Researcher: The target is the purine-binding chemotaxis protein CheW from unclassified Synechococcales.

Target sequence: MAQTPIVESEYLSQLTDIDATLQGERYLGCHLVPNLTVALSVQKITEVLTIPTAAVTPIPRMSPWVMGVYNWRGEVLWVVDLGHLLGLTPWYQQTTSASFHNMLIARTEDATSSTKMGQKMIGLAVGQVQDIETLDPKTKQPASKSIASPELAPFLRGYWLRESGDLLACLDVDAVFSMIAK

Starting antibody Fv, numbered sequentially along each chain: VH: QVQLQESGPGLVKPSETLSLTCTVSGGSLEDHLLSWIRQPPGKGLEWIGYIFNENLTKYNPSLKSRVTISVDTAKNQFSLNLNSVTAADTAVYYCARKRANLINPNSPENRLHVWGQGTPVTVSS VL: DIVMTQSPLSLPVTPGEPASMSCRSSQSLLNSYGNNDLDWYLQKPGQSPQLLIYLASNRFSGVSDRFSGSGSGTNFTLKISRVEAEDVGVYYCMQGLTLPFTFGPGTKVDIK

The predicted pose of the binder on its target:
């Protein structure tokens, strides 16, 4: 008996929908300071947490952007102020003191990007966390000298132009790990 | 200081293509949304579209099938082509620009604050 | 598309007195930075539009402090504390949050 064309057409339509999703990769948006949003590849993020400020134990004689350590699942996790690391306003100098931090547990697979603390995972304190977006890497624009400050540009893989004309910066997580390893 | 100036024919016949050019002086085209806006006689403003960095275009859906915006970096110009015009396309056409910025997204530079003088276009037989 | 409306459409004014006009959007204009993406323009007779207020409440450079903007979400107000003869023209609000960018129909300010 001949197969029904309608059933095959629906199956092919479902495959086409799968192909459309393969043209995008998933990114998590977050503020570093109130006026700057960056996107991180979801593949570089292990977990997103909201933690009390008191849960981060300060460690003396560290770089100013090191907030301290946090007990994550029984293990010691170093926590850094990502915006401060990138040359932006430290969390404690922003308009309100935070009782809580949003923290991205970032990871690297690049051995040359390992921190000098010997870890391949680190806690990145950030501002407001936004929804996951699907973004096409092929539409990403290369960084230009007029778009980002000299301090921020080395940590970007480029940017996307949102419909409104807002720019969404693509953070280079491995470059962040390399900066920390110094 | 940046200045924008529209140029092109003031009269276009129905069904033909309206072609306008905006010349930018005193500034770069790079990292700006280079925009066209129109205003029919006695009516409000309508955003037509923009081009960003030579390759990213966005158009008003009401005009998308008929409109093309392009850049000529050698002349520091950007252009509007509107195909198959009718009397409804009679308007004053403005070019304008706004900057894109990562660090200062709320800067006044990121608003449409630089406009051309406008060029009237009549579509008539 | 975000529909923008303005009230009143015609606003006769007396020099020296205050004036107020409103703009409404069909959906919230709050952007991901916590600002309302609503700009106000003045188009004087025979001229191109000029920016007055950006992001709902910020006065553009060179604009008289007689102008102030306020509001959030879907409701916005432009105020002139003391109207002067050079304030005559059509005042447009524009949303820049989503494409297509859309303008209100305008409030025409004339001297009584």
């Amino acid at each position: 008996m001949a197969q029904t064309p309608i059933v095959e057409s629906e199956y092919l339509s479902q495959l086409t929908d799968i192909d459309a999703t393969l043209q995008g990769e998933r990114y998590l948006g977050c503020h570093l300071v109130p006026n700057l949003t960056v996107a991180l590849s979801v593949q570089k993020i292990t977990e997103v947490l909201t933690i009390p400020t008191a849960a981060v134990t300060p460690i003396p004689r560290m770089s100013p952007w090191v907030m301290g350590v946090y007990n994550w699942r029984g293990e010691v996790l170093w926590v850094v102020d990502l915006g401060h690391l990138l040359g932006l306003t430290p969390w404690y100098q922003q308009t309100t003191s935070a009782s809580f931090h949003n923290m991205l547990i970032a990871r690297t697979e690049d051995a040359t990007s390992s921190t000098k603390m010997g870890q391949k995972m680190i806690g990145l304190a950030v501002g407001q966390v936004q929804d996951i977006e699907t973004l096409d890497p092929k539409t990403k624009q290369p960084a230009s000298k007029s778009i980002a400050s000299p301090e921020l540009a080395p940590f970007l893989r480029g940017y996307w132009l949102r419909e409104s004309g807002d720019l969404l910066a693509c953070l280079d997580v491995d470059a962040v790990f390399s900066m920390i390893a110094k | 200081q940046v200045q924008l100036q529209e140029s092109g024919p003031g009269l276009v016949k129905p069904s033909e293509t309206l072609s306008l050019t905006c010349t930018v002086s005193g500034g770069s085209l790079e990292d700006h949304l280079l925009s066209w806006i129109r205003q029919p006689p006695g009516k409000g403003l309508e955003w037509i579209g923009y081009i960003f960095n030579e390759n990213l275009t966005k158009y008003n859906p009401s005009l998308k099938s008929r409109v093309t915006i392009s850049v000529d970096t050698a002349k520091n110009q950007f252009s509007l082509n509107l195909n198959s015009v009718t009397a409804a396309d009679t308007a004053v056409y403005y070019c304008a620009r706004k900057r894109a910025n990562l660090i200062n997204p709320n800067s006044p530079e990121n608003r449409l604050h630089v406009w051309g003088q406008g060029t009237p276009v009549t579509v008539s037989s | 598309d975000i529909v923008m409306t303005q009230s009143p459409l015609s606003l006769p004014v007396t020099p020296g007195e205050p004036a107020s006009m409103s703009c409404r959007s069909s959906q919230s204009l709050l952007n991901s930075y916590g600002n309302n993406d609503l700009d106000w323009y003045l188009q004087k007779p025979g001229q191109s539009p000029q920016l007055l207020i950006y992001l709902a409440s910020n006065r553009f450079s060179g604009v008289s402090d007689r102008f102030s903007g306020s509001g959030s979400g879907t409701n916005f107000t432009l105020k002139i504390s003391r109207v002067e003869a050079e304030d005559v023209g059509v005042y447009y609000c524009m949303q820049g949050l989503t494409l297509p960018f859309t303008f209100g129909p305008g409030t025409k300010v004339d001297i009584k």

Modeller: All structures and binding outcomes here are predictions from a modelled, scored interface, not measurements.

Researcher: What happens with heavy-chain L56->W and light-chain F101->L together?

Modeller: The modelled interface deteriorates sharply, so the starting design remains our reference. There, heavy-chain L56 in CDR-H2 rests against target Q141 and L161, and light-chain F101 in CDR-L3 against target S164. The mutant cannot be placed reliably, so its contacts are unknown and neither swap can be singled out.

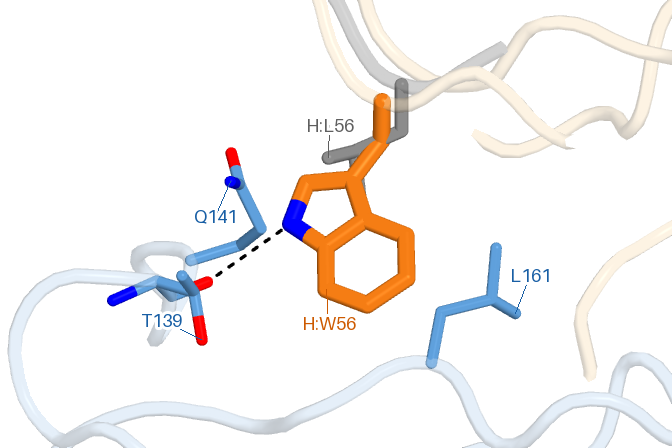
Heavy-chain L56->W near target T139, Q141 and L161, with the old side chain gray, the new one orange and target residues blue. The close-ups each come from a single predicted structure, whose polar contacts are dashed; only those that persist from model to model count as bonds in the text.

Researcher: What about light-chain Y33->F in CDR-L1?

Modeller: It scores about level and is not kept. Without its hydroxyl, the ring still meets target N35 and adds H31. Elsewhere, heavy-chain L33 loses target L161 and heavy-chain L102 loses target A169, so gains and losses may cancel.

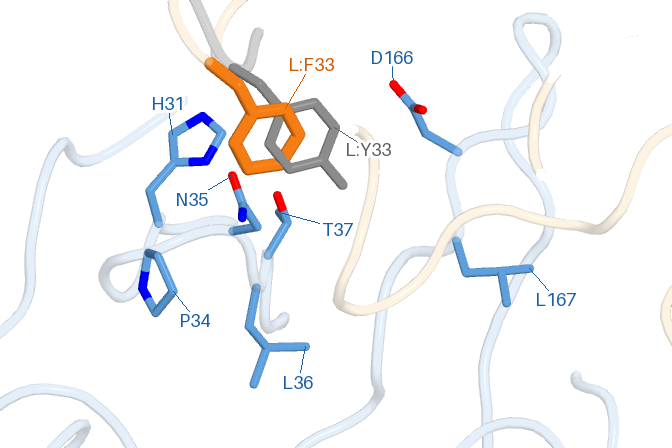
Light-chain Y33->F among target residues including H31, N35, T37 and D166.

Researcher: And heavy-chain E30->F, F52->M and L102->I?

Modeller: That mutant underperforms badly in silico and has no dependable pose. In the reference, heavy-chain E30 only grazes target S144 and S146, but heavy-chain F52 lies against target Y159 and L161, and heavy-chain L102 in CDR-H3 nestles among target I147, A148, L167 and A169. Reshaping those hydrophobic contacts could spoil the fit, though the swaps are not separated.

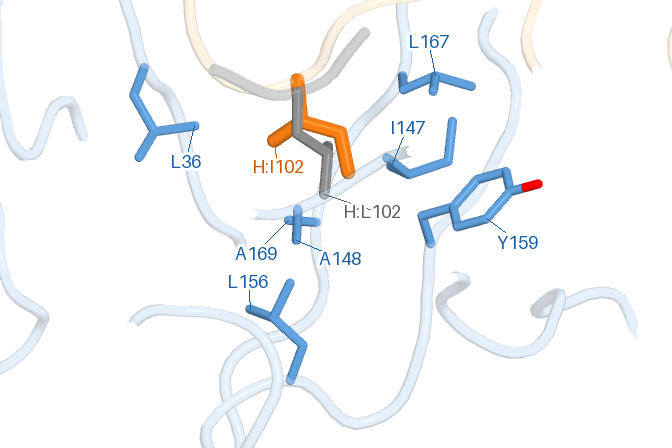
Heavy-chain L102->I among target residues including I147, A148, L167 and A169.

Researcher: How does heavy-chain R99->K in CDR-H3 fare?

Modeller: The score is essentially unchanged, and the reference stays. Arginine donates a hydrogen bond to the backbone of target S146, whereas lysine keeps the charge but finds no lasting contact. That bond apparently contributes little.

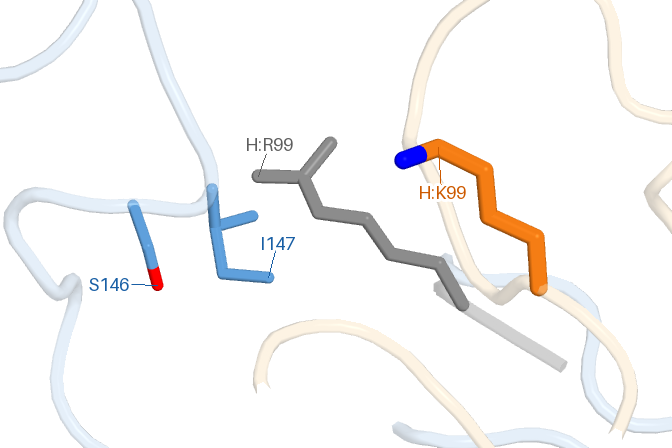
Heavy-chain R99->K beside target S146 and I147.

Researcher: What does heavy-chain K58->R in CDR-H2 do?

Modeller: The modelled interface improves, making this the reference. Lysine has no stable partner on the target, while arginine hydrogen-bonds to the backbone of target L161. Its longer reach and broad guanidinium group probably make that carbonyl easier to engage.

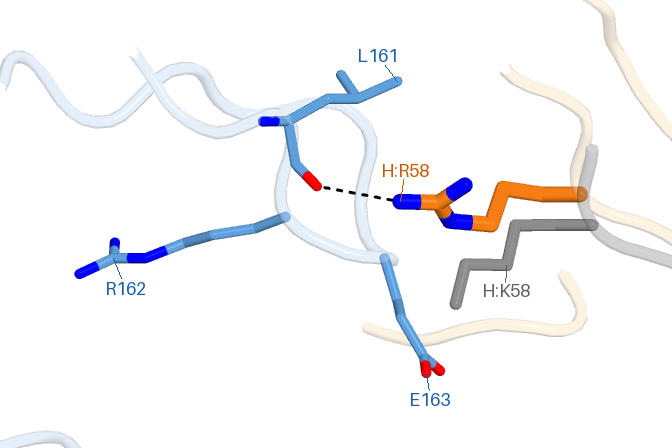
Heavy-chain K58->R beside target L161, R162 and E163.

Researcher: And heavy-chain N53->Q in the same loop?

Modeller: It performs much like the reference and is set aside. Both amides only brush target Y159, so the added length brings no new interaction.

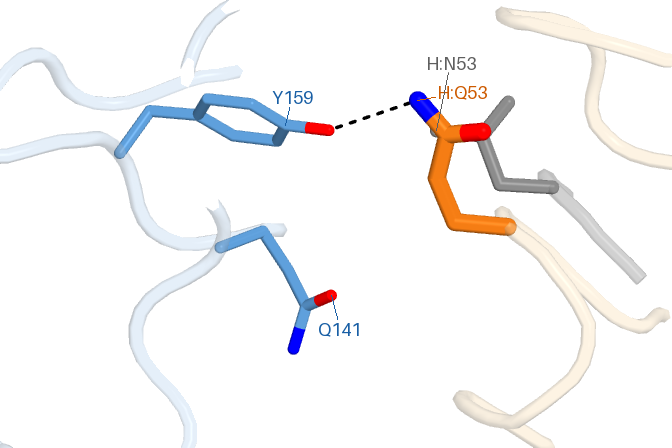
Heavy-chain N53->Q near target Q141 and Y159.

Researcher: What comes of heavy-chain R58->Y with light-chain G96->Y?

Modeller: The mutant is far inferior by the score. It gives up the arginine that bonds to the backbone of target L161, and puts a large ring where a CDR-L3 glycine skims target S164. A lost bond or crowding could be responsible, but there is no trustworthy pose to check.

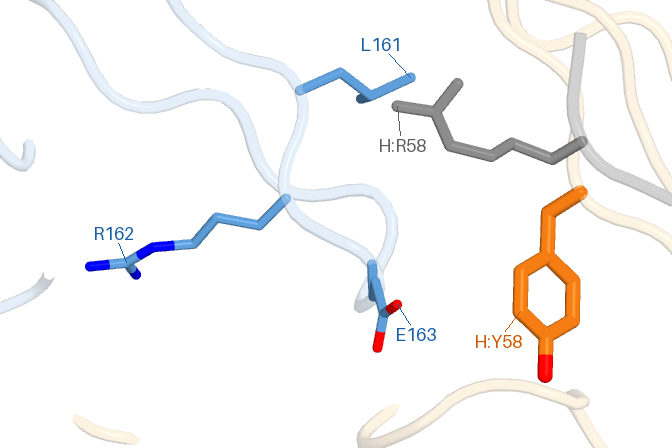
Heavy-chain R58->Y beside target L161, R162 and E163.

Researcher: How about heavy-chain R99->G with light-chain L99->A?

Modeller: This pair underperforms in silico. Heavy-chain R99 hardly reaches target S146 in the current reference, and glycine makes no persistent contact. Light-chain L99 in CDR-L3 leans on target E163, which alanine scarcely reaches, although light-chain T98 gains a hydrogen bond to it. The cost may come from reduced packing, a more flexible CDR-H3, or both.

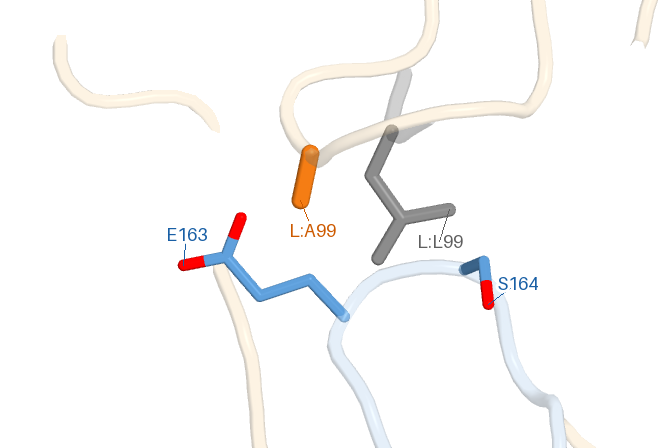
Light-chain L99->A near target E163 and S164.

Researcher: What if heavy-chain R58->K and R99->N accompany light-chain L99->V?

Modeller: The result is roughly a tie, so the reference holds. Heavy-chain position 58 trades its bond to the target L161 backbone for a salt bridge with target E163, and heavy-chain N99 has no regular partner. Light-chain V99 keeps the packing against target E163 and adds a hydrogen bond through its own backbone, while heavy-chain L102 picks up target L36. Opposing effects could be hidden in the total.

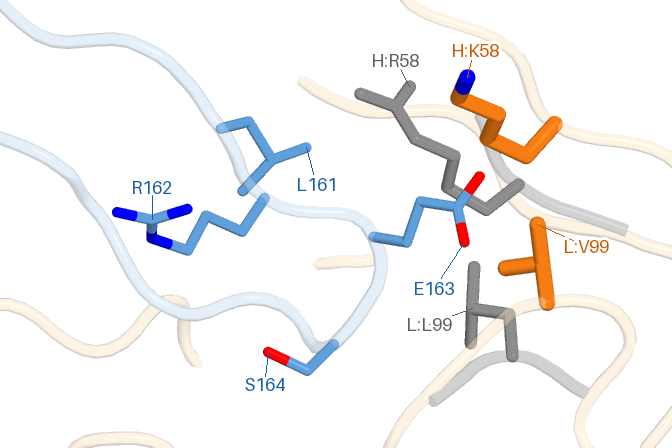
Light-chain L99->V and heavy-chain R58->K around target L161, R162, E163 and S164.

Researcher: And light-chain L99->V alone?

Modeller: It is superior by the score and becomes the reference. Valine still sits against target E163, and their backbones now share a hydrogen bond. The shorter branched side chain plausibly lets the loop approach while preserving packing that alanine cannot. This also suggests that the heavy-chain swaps in the previous mutant together offset its benefit.

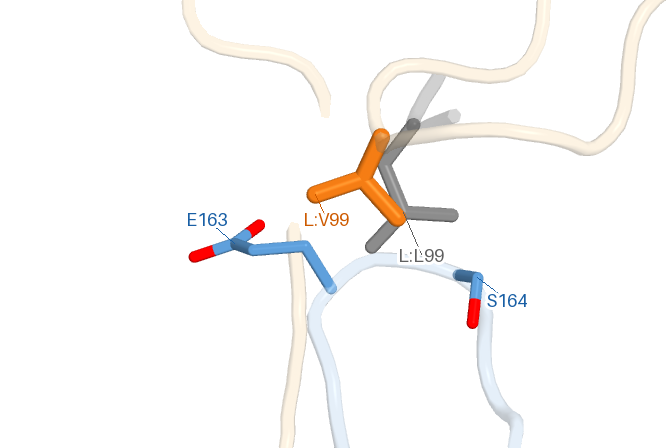
Light-chain L99->V near target E163 and S164.

Researcher: What follows from heavy-chain D31->N and N101->S plus light-chain F101->W?

Modeller: The combination outperforms the reference in silico, and all three swaps carry forward. In CDR-H1, heavy-chain N31 retains aspartate's hydrogen bond to target S146 and its contact with target I147, and adds a bond to the S146 backbone. Light-chain W101 still covers target S164 and now bonds to the backbone of target E163. Both new side chains offer an NH donor that their predecessors lack.

Heavy-chain position 101 stays at the fringe of target L167. Elsewhere, heavy-chain E30 gains a hydrogen bond to target S146, and heavy-chain N104 bonds to and rests against target N35. No single swap can take the credit.

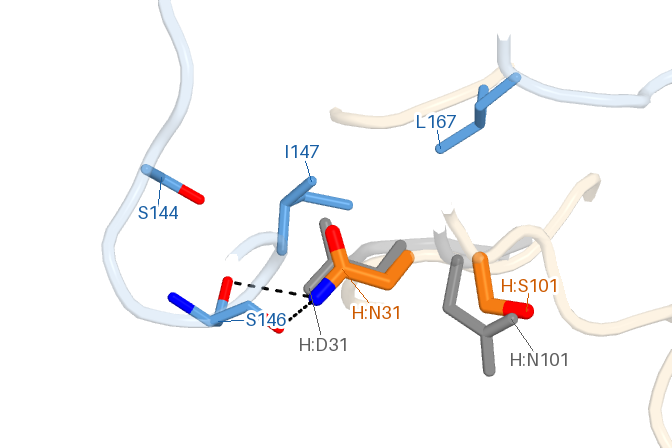
Heavy-chain D31->N and N101->S with target S144, S146, I147 and L167.

Researcher: What about heavy-chain N31->D and R58->K with light-chain W101->V?

Modeller: The modelled interface deteriorates. These positions lose their bonds to the backbones of target S146, L161 and E163 respectively, and neither lysine nor valine holds a steady contact. Heavy-chain E30 also loses its bond to target S146, and heavy-chain N104 its packing against target N35. New hydrogen bonds from heavy-chain N53 to target Y159 and light-chain Y33 to target T37 apparently fail to compensate.

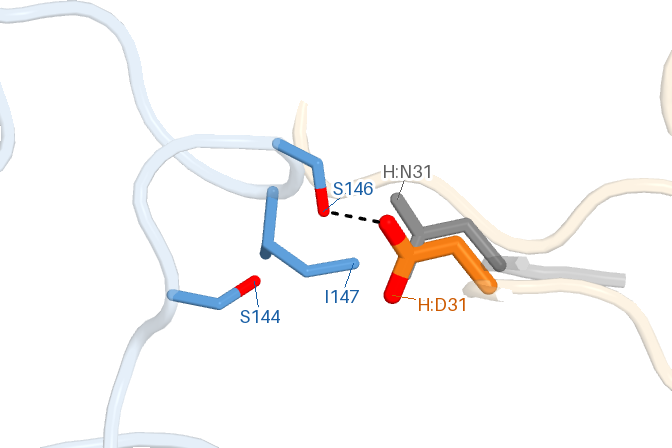
Heavy-chain N31->D beside target S144, S146 and I147.

Researcher: How does heavy-chain N53->Q do alongside light-chain D37->N?

Modeller: The modelled interface improves, and this mutant is the new reference. Heavy-chain Q53 only brushes target I147 and Y159. Light-chain D37 in CDR-L1 holds a negative charge near target D166, whereas neutral asparagine just grazes target S164. Light-chain L97 gains a backbone-to-backbone bond with that serine, though heavy-chain L33 loses contact with target L161 and light-chain S32 its bond to target R162.

Relief of charge repulsion is the likeliest explanation, since the glutamine swap alone makes little difference on an earlier reference, but the light-chain swap is not isolated.

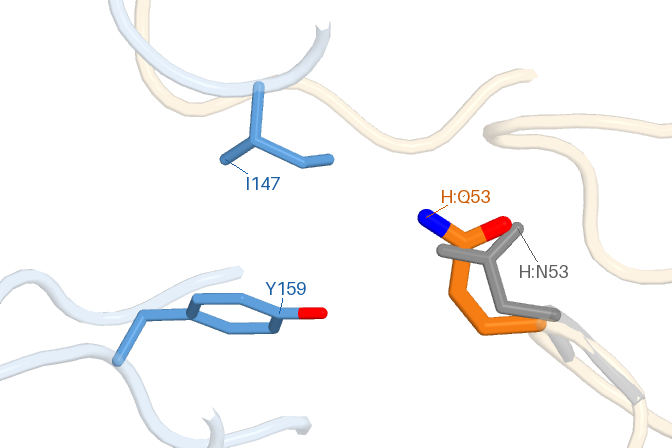
Heavy-chain N53->Q near target I147 and Y159.

Researcher: And light-chain S32->H in CDR-L1?

Modeller: The score hardly moves, so serine stays. Its backbone bonds to target Q130, whereas histidine lies against target R162 and hydrogen-bonds there. Heavy-chain Y50 meanwhile loses its bond to that arginine's backbone, so this looks like an even exchange.

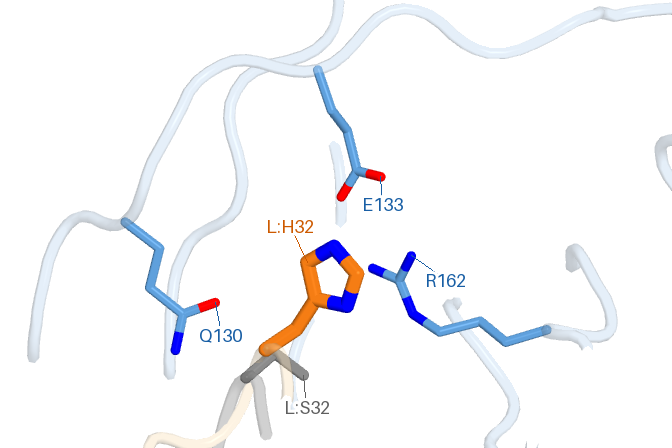
Light-chain S32->H with target Q130, E133 and R162.

Researcher: What does light-chain G96->P do?

Modeller: It comes out about even and is not adopted. Proline, like glycine, makes only glancing contact with target S164. Heavy-chain Y50 again loses its bond to the target R162 backbone, with no evident net cost.

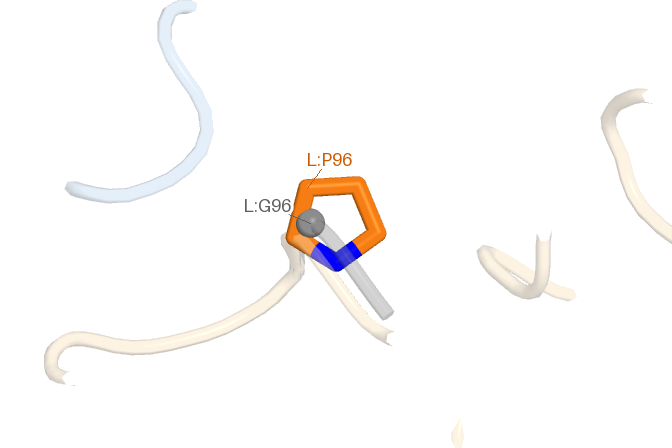
Light-chain G96->P, with no target residue close enough to be drawn.

Researcher: What of heavy-chain F52->L and S101->T with light-chain S32->N?

Modeller: By the score, that mutant is inferior. Heavy-chain F52 spans target Y159, L161 and L167, while leucine reaches only Y159. Heavy-chain T101 exchanges serine's faint contact with target L167 for a bond to the target I147 backbone. Light-chain N32 loses the backbone bond to target Q130, merely skimming it and target H31.

The heavy chain shifts elsewhere too: Q53 bonds to target Q141, L102 meets target Y159, and I103 moves from target L36 to L152. Heavy-chain E30 and Y50 lose their bonds to target S146 and E163 respectively. Reduced aromatic coverage is a plausible cause, but too much changes to be sure.

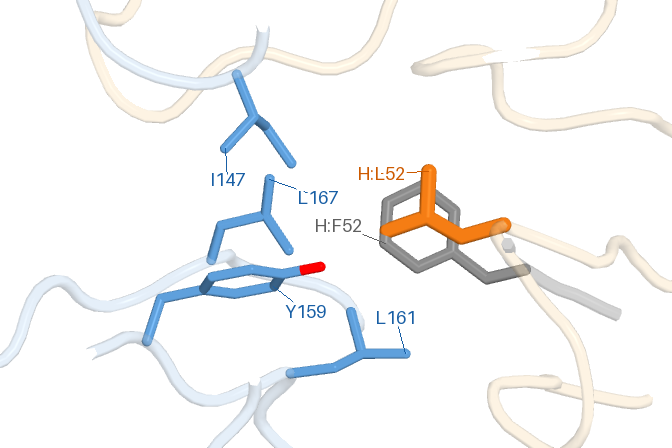
Heavy-chain F52->L among target I147, Y159, L161 and L167.

Researcher: And light-chain Y33->R?

Modeller: It is on a par with the reference, which stays. Tyrosine lies across target H31, T37 and D166, while arginine forms a salt bridge with D166 instead. The charge pair seems only to replace the lost packing.

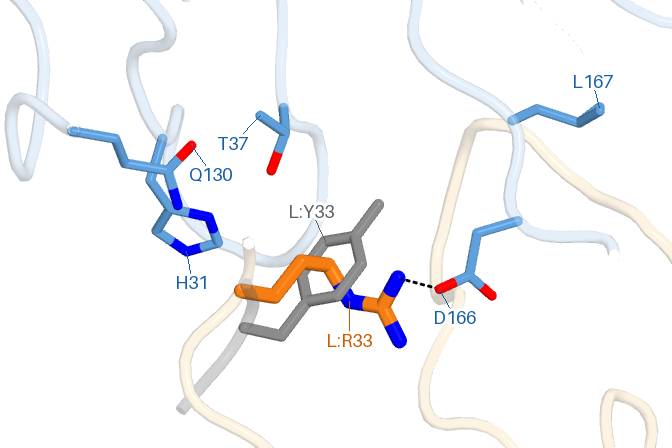
Light-chain Y33->R among target residues including H31, T37 and D166.

Researcher: Which design is best overall?

Modeller: The current reference, whose predicted interface is confident and far superior to the starting one by the score. It carries heavy-chain D31->N, N53->Q, K58->R and N101->S, with light-chain D37->N, L99->V and F101->W.

Final design: VH: QVQLQESGPGLVKPSETLSLTCTVSGGSLENHLLSWIRQPPGKGLEWIGYIFQENLTRYNPSLKSRVTISVDTAKNQFSLNLNSVTAADTAVYYCARKRASLINPNSPENRLHVWGQGTPVTVSS VL: DIVMTQSPLSLPVTPGEPASMSCRSSQSLLNSYGNNNLDWYLQKPGQSPQLLIYLASNRFSGVSDRFSGSGSGTNFTLKISRVEAEDVGVYYCMQGLTVPWTFGPGTKVDIK

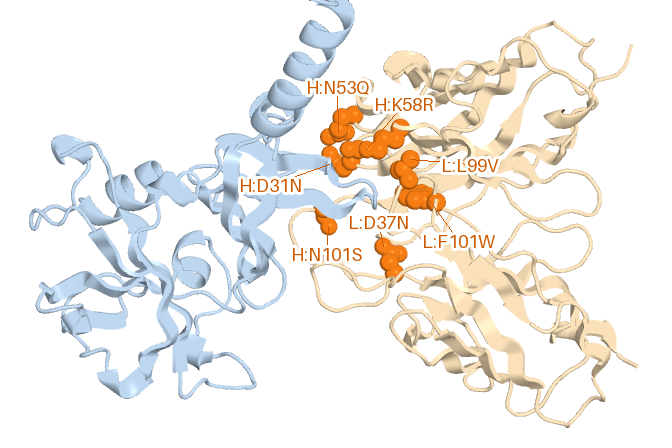
The whole final complex, with the target pale blue, the binder pale orange and side chains that differ from the start as orange spheres.

Researcher: What does this target want from a binder?

Modeller: The predictions favor hydrogen bonds to the target backbone from L161 to S164, supplied by long or aromatic donors: heavy-chain Y50, R58 and K98, and light-chain W101. Light-chain L97 and V99 add bonds through their own backbones. Arginine at heavy-chain 58 and compact valine at light-chain 99 have the clearest support, since each helps as a single swap.

They also favor hydrophobic cover, with an aromatic ring at heavy-chain 52 over target Y159, L161 and L167, leucine at heavy-chain 56 against target Q141 and L161, and leucine at heavy-chain 102 among target I147, A148, L167 and A169. Amides at heavy-chain 31 and 104 suit target S146 and N35, and a neutral light-chain 37 appears to suit target D166.

The predictions argue against negative charge beside target D166, shrinking light-chain 101, trimming light-chain 99 to alanine, reshaping heavy-chain 52 or 102, and adding large rings at heavy-chain 56 or 58 or light-chain 96. Each of those cautions is an inference from combined swaps.